# Antibody substitutions at the surface of a Serratia ANR family regulator

The target is an ANR family transcriptional regulator from Serratia marcescens, and the sequence used may represent one domain of the protein. Its binding site is mostly helical and runs into a short loop at the C-terminal end of that sequence. The binder is an antibody Fv with heavy and light variable domains. All structures and outcomes here come from computation, and no affinity has been measured.

Target sequence: MTTTNGVDKTAEALAAAMFAPGSSRERHRLLSTQAAQLERNGQYDAAMRTWMQAANQALYDVERHWCESRAQWCEQCLQRQG

Starting Fv: VH: EVQLVESGGGLMRPGGSLKLSCAASGFTFSDYAMSWVRQTPEKRLEWVAYINIGGGPKYYADTEKGRFTISRDNAKNTLYLQLSSLKIEDTAMYYCVRFKGLLNGIDYWGQGTSVTVSS VL: DIKMTQSPSSMYASLGERVTFTCKASQDIYGFLSWFQQRPGKSPKTLIYRASRLVDGVPSRFSGSGSGQDYSLTISSLEYEDMGVYFCLQTWDRPWTFGGGTKLELK

Co-folded model of the target and the binder:
Amino acid sequence: MTTTNGVDKTAEALAAAMFAPGSSRERHRLLSTQAAQLERNGQYDAAMRTWMQAANQALYDVERHWCESRAQWCEQCLQRQG
Amino acid sequence: EVQLVESGGGLMRPGGSLKLSCAASGFTFSDYAMSWVRQTPEKRLEWVAYINIGGGPKYYADTEKGRFTISRDNAKNTLYLQLSSLKIEDTAMYYCVRFKGLLNGIDYWGQGTSVTVSS
Amino acid sequence: DIKMTQSPSSMYASLGERVTFTCKASQDIYGFLSWFQQRPGKSPKTLIYRASRLVDGVPSRFSGSGSGQDYSLTISSLEYEDMGVYFCLQTWDRPWTFGGGTKLELK
């Protein structure tokens, strides 16, 4: 397991750097997780806004588009709660 | 086709009251949040008030707090704005607007009704 | 309150010219931005919602872009009917606020 540990530690170091506190990837991950939780709880106004904050931190177009799609869905749900 | 037709504007003295109406047609009125936006003589646009679909949450711009009341009658497809304690700076064209949502913004504007407040 | 600053306050441009309007927010508004056109003597008309989405029926020469605090509206080739005043609106945080507008006039 020594070689696997070496590779795992290198991969862990790269993942830790990618998700370091304050990084764009870490902010995106935290915001997306929070938005999903808010959405599951039916807190659609907060979820919509948090999804758009997550979209602003997305490094890739597909991630940004996904966040924007969830935000639009939350907006539709919010309107129905009224 | 979506139509929003405002009425009830006029010439008023300071301290007066006025009730604006907006007749909606061409869509299911009860499915949309609505708002009032005004345009001053200097052509600046100012959001005034918002009312949600069911008439529940209402929000007002700070300058209108306590003087204006937004309401709706979904059975009559009508949005209202009660203006009280009118000031000269309330002089504006008042627009009824349909809200598609906060993210998607205003999608239709009415024709406007003019309110002039002067001594 | 979020202040929306539009610049320039007015501009002159020729038919066929590419024209760009800017709108700056005093804080991040995360794409909660719309653009409106007001032709002389008319009520405003929505052109763009969600910063970059074109309203159905609006000519494809109009496009919107931006994120965070900085947003722009572009007319790729100016036409006579595009004369008027252009406004932006943020709906991120209440009170919702418009920019001061940019007046577009033909050279």

Numbering is sequential along each chain and follows no antibody convention. Antibody residues are marked heavy or light, and residues without a chain label belong to the target.

In the starting model, heavy L102 and L103 in CDR-H3 both pack against M48 and hydrogen bond to E75 through their backbones. Heavy I53 and K100 contact Q79. Light Y30, F32 and W92 cover the helical stretch from M48 to N56, and light R50 hydrogen bonds to Q72. Each variant is made from, and compared with, the incumbent, meaning the best design up to that point.

## CDR-H3 and CDR-L1 at the helical face

The first variant combines heavy G101A with heavy L103F and is predicted to destabilize the complex. In the incumbent, heavy G101 grazes E75 and Q79, while heavy L103 lies against M48, M52, A71 and E75. The variant cannot be placed on the target with confidence, so its contacts are unknown. A methyl group could restrict the loop, or a rigid ring could fit poorly where leucine sits, but the pair does not separate these possibilities.

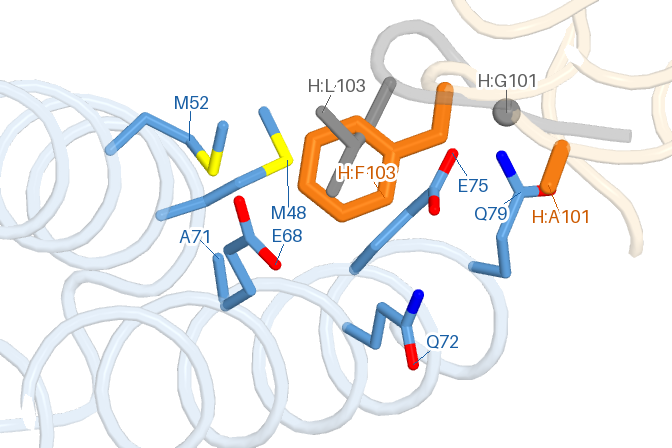
Heavy G101A and L103F near target M48, M52, A71, E75 and Q79, with old side chains in gray, new ones in orange and target residues in blue. Each close-up shows one of several predicted models, with close polar atoms joined by dashes; the text goes by what most predictions agree on, which may be fewer bonds.

With light Y30R, predicted affinity is lower. The tyrosine rests on Q53 and N56, and the arginine variant has no reliable pose. An aromatic ring offers these neutral amide side chains a flat surface, which a flexible, charged side chain probably replaces poorly.

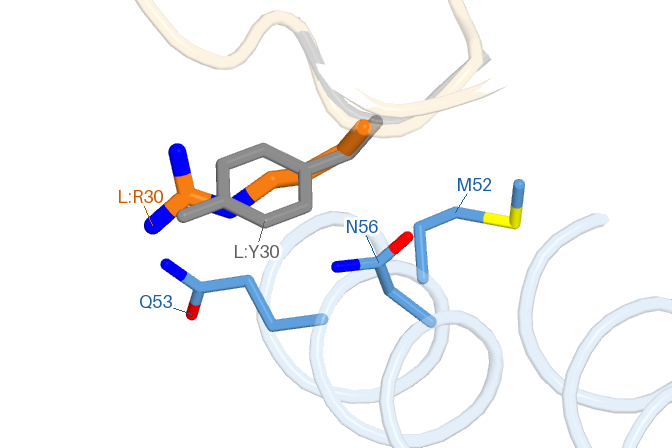
Light Y30R beside target M52, Q53 and N56, with the variant laid onto the earlier design's pose.

Heavy F99W leaves the score about level. The phenylalanine only brushes Q79, and the tryptophan makes no consistent target contact. A hydrogen bond appears between the backbone of light T91 and R49 without a clear benefit, and the starting design remains the incumbent.

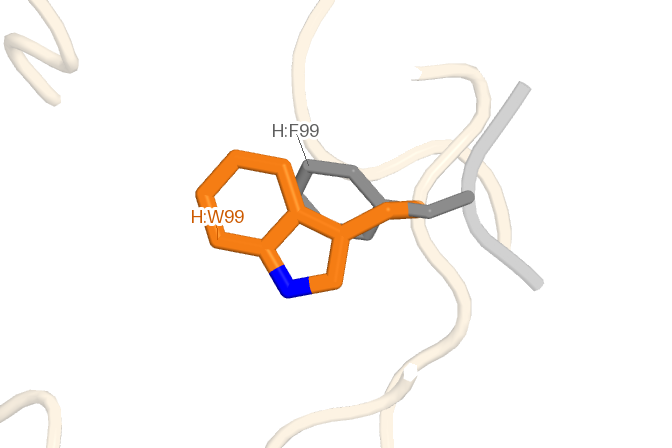
Heavy F99W, with no target residue close enough to be drawn.

Heavy G101Y is far inferior by the score. Replacing the glycine next to E75 and Q79 again leaves the binding mode uncertain, this time with no second substitution involved. The position may lack room for a large side chain, or the loop may need backbone angles that glycine adopts most easily.

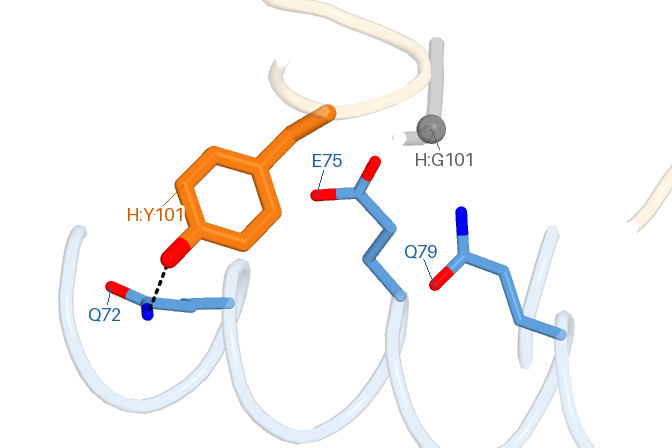
Heavy G101Y near target Q72, E75 and Q79.

Light F32Y is predicted to destabilize the complex severely. The phenylalanine packs against M48 and M52, whereas the tyrosine variant yields no dependable pose. The only chemical difference is a hydroxyl group, which may crowd this nonpolar patch or become buried without a hydrogen bonding partner.

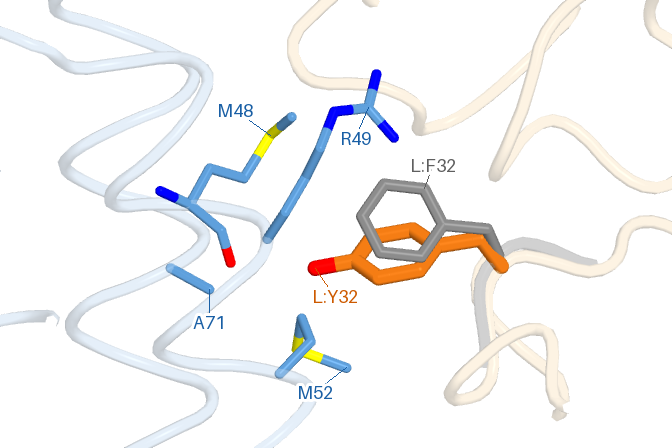
Light F32Y near target M48, R49, M52 and A71, with the variant laid onto the earlier design's pose.

## CDR-H2 and residues behind the contact surface

Heavy P57V together with heavy D107N is predicted to stabilize the complex. The proline barely reaches G82, but the valine packs against L78 and Q81. Nearby, heavy N52 gains hydrogen bonds to the backbone of L78 and Q81, and heavy I53 forms a main-chain hydrogen bond with Q79. Removing the proline ring plausibly lets CDR-H2 settle against the end of the helix. Heavy position 107 makes no steady contact with either side chain, although losing its charge could matter indirectly, so neither substitution can take sole credit. Both are carried forward in the new incumbent.

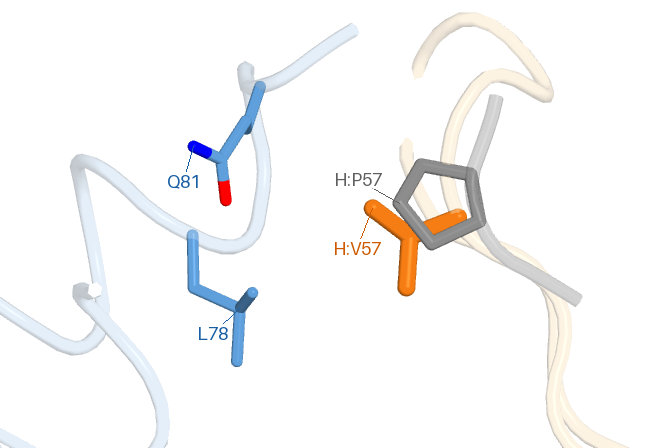
Heavy P57V beside target L78 and Q81, with the old binder laid onto the new pose.

Predicted affinity is essentially unchanged by light T91N, which is not retained. Neither side chain holds a contact with the target. Heavy L103 gains packing on M48, while hydrogen bonds from heavy K100 to Q79 and from heavy N104 to E75 disappear. These changes may offset one another, or those bonds may contribute little.

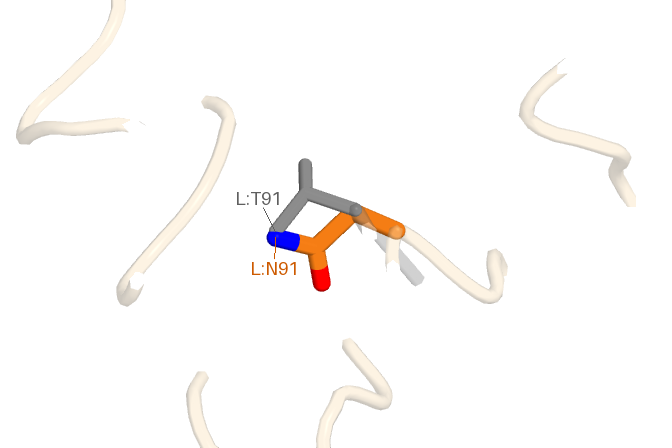
Light T91N, with no target residue near enough to appear.

The pairing of heavy G56S and light A51T is inferior by the score. The glycine lightly touches Q81 and G82, whereas the serine hydrogen bonds to the backbone of both and packs on G82. Light position 51 stays out of contact. Elsewhere, heavy N104 loses its bonds to E75, and light F32 loses packing on R49. New local hydrogen bonds therefore do not ensure a better design, though the cost could come from either substitution.

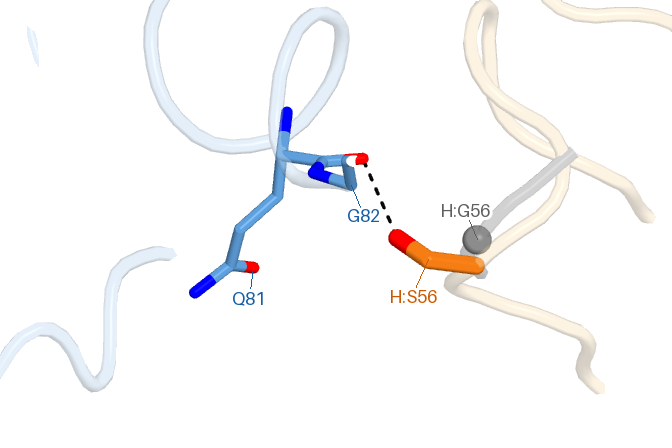
Heavy G56S next to target Q81 and G82.

Heavy F99W, now on the background of heavy P57V and D107N, gives higher predicted affinity and joins the incumbent. As before, the faint contact with Q79 gives way to no steady contact. Heavy L103 gains packing on M48, and heavy K100 and N104 lose their hydrogen bonds to Q79 and E75. The neutral light T91N variant shows the same shifts, so the contacts do not explain the gain. The larger ring may support CDR-H3 from within the antibody, and its earlier neutral result shows that the effect depends on background.

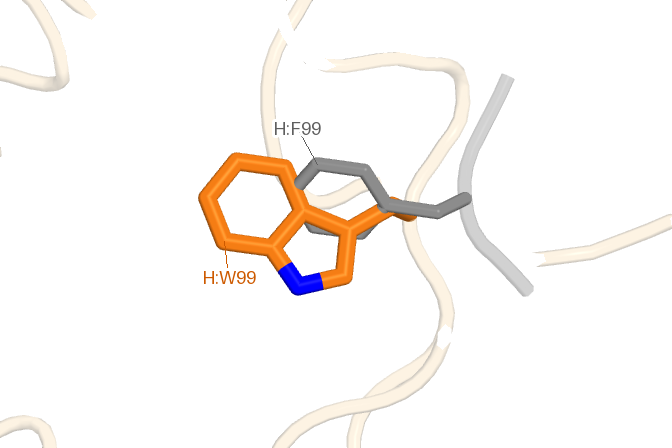
Heavy F99W on the updated background, with no target residue within drawing range.

## Side chains facing D45, M52 and Q79

Predicted affinity is much lower with heavy Y50N. The tyrosine only skims Q79, and the asparagine makes no steady contact. Heavy I53 gains a backbone hydrogen bond to Q79 and heavy L102 gains packing on E75, but heavy V57 leaves L78, and heavy L103 loses both its packing on Q72 and its backbone bond to E75. Such widespread changes suggest that the ring helps position both heavy-chain loops.

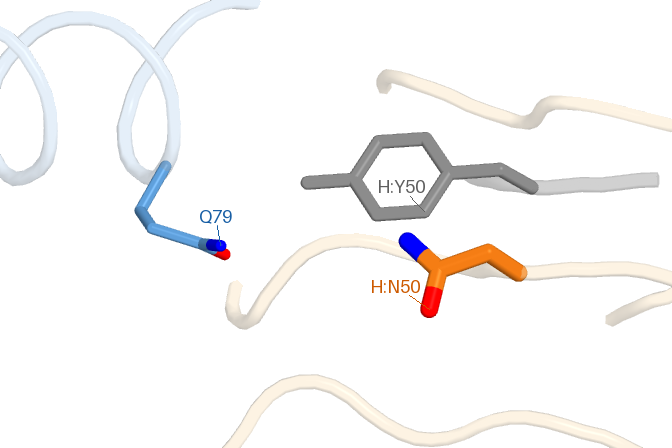
Heavy Y50N near target Q79.

Heavy V57A combined with heavy L102R is predicted to destabilize the complex strongly. The alanine gives up valine's packing on L78 and Q81 and only grazes Q81 and G82. The arginine keeps the contact with M48 and the backbone bond to E75, and it forms a salt bridge with D45. However, it loses leucine's packing on L78 and brings a positive charge close to R49. Heavy N52 also loses contacts with L78 and Q79. Lost nonpolar packing and charge repulsion probably outweigh the salt bridge, but the share of each substitution is unresolved.

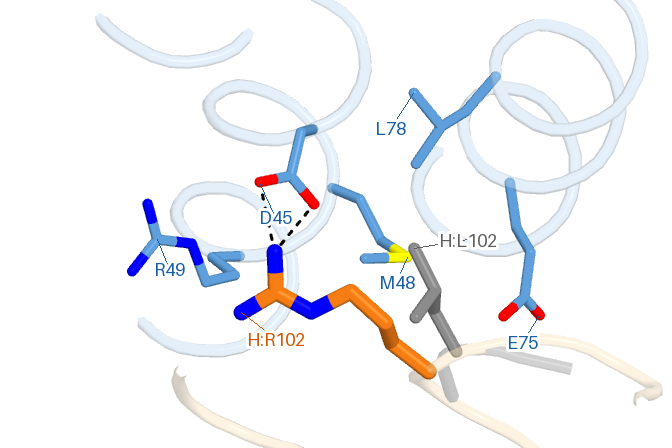
Heavy L102R among target D45, M48, R49, E75 and L78.

Light F32D is inferior by the score. The phenylalanine packs on M52 in this incumbent, and the short, charged aspartate makes no lasting contact. Heavy L102 also loses L78, and heavy L103 loses its backbone bond to E75. Together with the tyrosine result, this suggests that the methionine surface favors a wholly nonpolar partner.

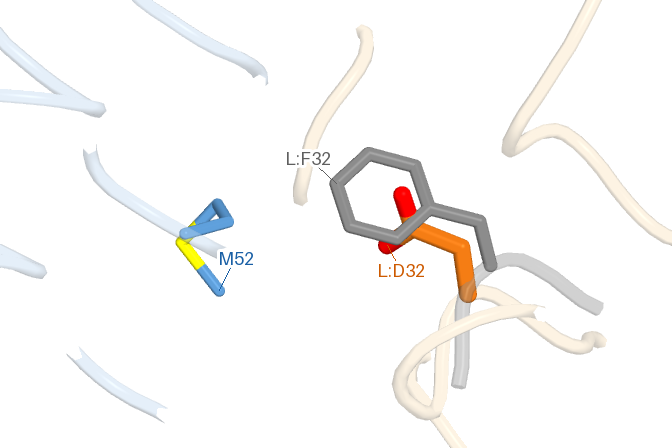
Light F32D beside target M52.

Heavy Y59K has little effect on predicted affinity and is set aside. The tyrosine's hydrogen bond to D45 is lost, and the lysine forms no steady salt bridge in its place. Heavy N52 loses contacts with L78 and Q79, while heavy K100 gains a hydrogen bond to Q79 and heavy N104 gains bonds to Q72 and E75. The tyrosine's bond appears dispensable, at least when other polar contacts can rearrange.

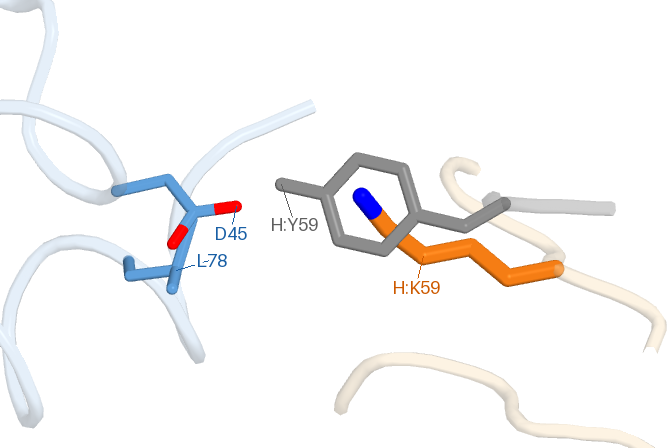
Heavy Y59K near target D45 and L78.

## CDR-H2 at the target's C-terminal end

Heavy G54A is superior by the score and becomes part of the incumbent. Where glycine hardly meets Q79, alanine makes a main-chain hydrogen bond with it and packs on R80. Heavy I53 gains a backbone bond to Q79, and heavy G56 gains a main-chain bond with Q81, although heavy V57 loses packing on L78 and heavy L103 on E75. The methyl group probably adds a small contact while steadying the turn against the target backbone.

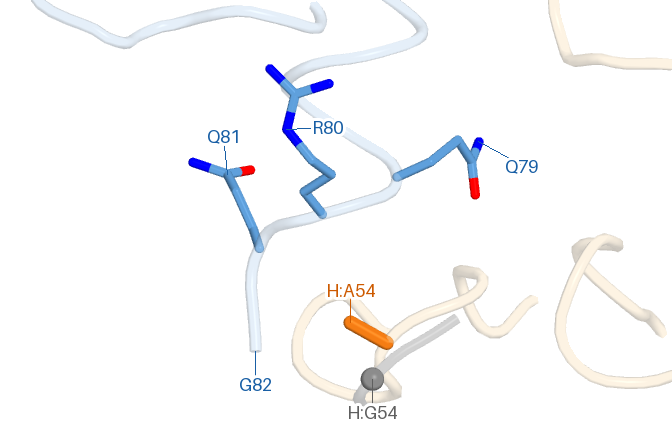
Heavy G54A alongside target Q79, R80, Q81 and G82.

With heavy A54D, predicted affinity is sharply lower. The aspartate only brushes R80 and Q81, and it forms no salt bridge with the arginine. Alanine's bond to Q79 is lost, as is the bond from heavy G56 to Q81, while heavy L103 regains packing on E75. A carboxylate may be poorly suited to the exposed backbone carbonyls at the end of a helix.

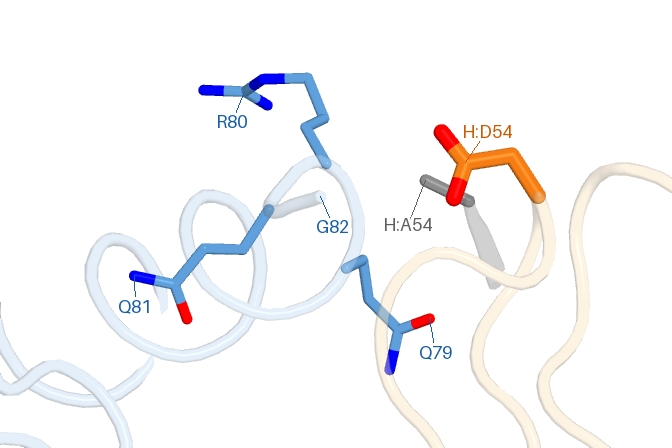
Heavy A54D alongside target Q79, R80, Q81 and G82.

The variant carrying heavy A54W and heavy L103H is predicted to destabilize the complex. The tryptophan packs along R80, Q81 and G82 and hydrogen bonds to the backbone of R80 and Q81, but the main-chain bonds made by heavy positions 54 and 56 are lost. The histidine barely contacts M52 and E75, giving up leucine's packing on M48, M52, A71 and Q72 and its backbone bond to E75. Putting a polar ring on that largely nonpolar patch is a plausible cause, though the tryptophan may also contribute.

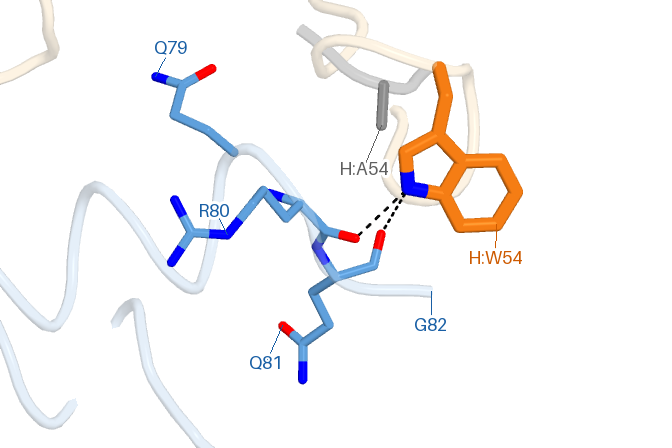
Heavy A54W against target Q79, R80, Q81 and G82.

Heavy Y50W is comparable by the score and is not adopted. The tyrosine's hydrogen bond to Q79, present in this incumbent, is exchanged for tryptophan packing on L78. Heavy V57 gains contact with L78 and heavy Y59 with D45, while heavy L102 loses L78 and heavy G56 loses its bond to Q81. Given the large penalty for asparagine, aromatic bulk seems to matter more here than the hydroxyl.

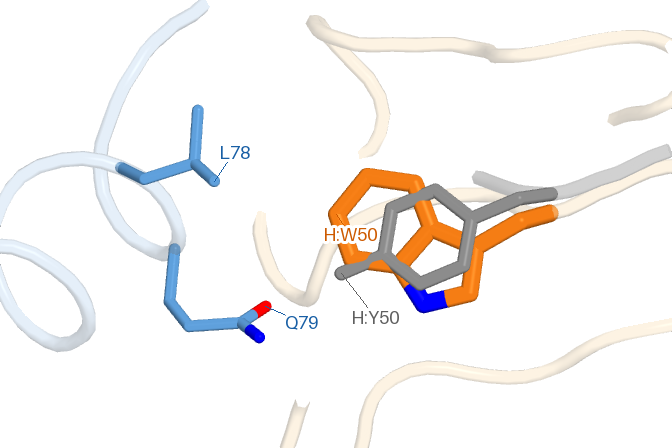
Heavy Y50W near target L78 and Q79.

For heavy I53T with heavy G56Q, predicted affinity is lower. The threonine preserves isoleucine's contacts with Q79 and adds a hydrogen bond to its backbone. The glutamine packs on G82 but loses glycine's main-chain bond with Q81. Heavy A54 also leaves R80, and heavy L102 leaves L78. Both variants that replace heavy G56 fare worse, consistent with a preference for glycine in this turn, but each carries a second substitution.

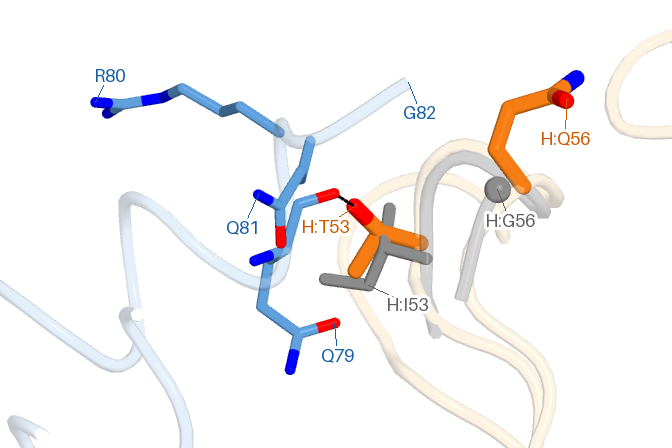
Heavy I53T and G56Q near target Q79, R80, Q81 and G82.

## The resulting complex

The best design overall carries heavy G54A, P57V, F99W and D107N, with the light chain unchanged. It is far superior to the starting Fv by the score, and its interface is modelled with confidence.

Final Fv: VH: EVQLVESGGGLMRPGGSLKLSCAASGFTFSDYAMSWVRQTPEKRLEWVAYINIAGGVKYYADTEKGRFTISRDNAKNTLYLQLSSLKIEDTAMYYCVRWKGLLNGINYWGQGTSVTVSS VL: DIKMTQSPSSMYASLGERVTFTCKASQDIYGFLSWFQQRPGKSPKTLIYRASRLVDGVPSRFSGSGSGQDYSLTISSLEYEDMGVYFCLQTWDRPWTFGGGTKLELK

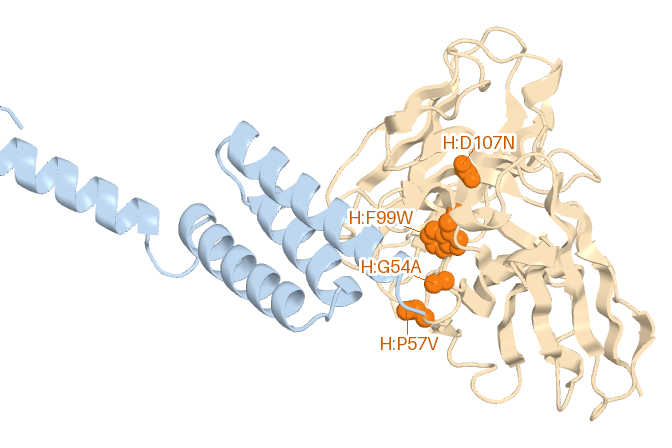
The whole final complex, with the target in pale blue, the binder in pale orange and side chains that differ from the start as orange spheres.

## What the predictions favor at this site

On the helical face, the predictions favor nonpolar side chains against M48, M52, A71 and L78. Heavy L102 and L103 supply these while their backbones bond to E75, although each is replaced only in paired substitutions. Light F32 is preferred over tyrosine or aspartate beside M52, and light Y30 over arginine beside Q53 and N56. Light W92 packs on R49 and Q53, and light R94 forms a salt bridge with D45 despite lying near R49, but neither is tested.

From L78 to Q81, the models favor a CDR-H2 turn that can hydrogen bond to the target backbone. The preferred arrangement has heavy N52 as a side-chain bonding partner, a small alanine at heavy 54, glycine at heavy 56 and valine at heavy 57, the last introduced together with heavy D107N. An aromatic residue at heavy 50 and, on this background, tryptophan at heavy 99 appear to provide support.

The predictions argue against bulk at heavy 101, polar groups at light 32, a small polar residue at heavy 50 and aspartate at heavy 54. An added salt bridge or hydrogen bond offers no assurance of higher predicted affinity when it comes at the expense of nonpolar packing or the close backbone fit of these loops.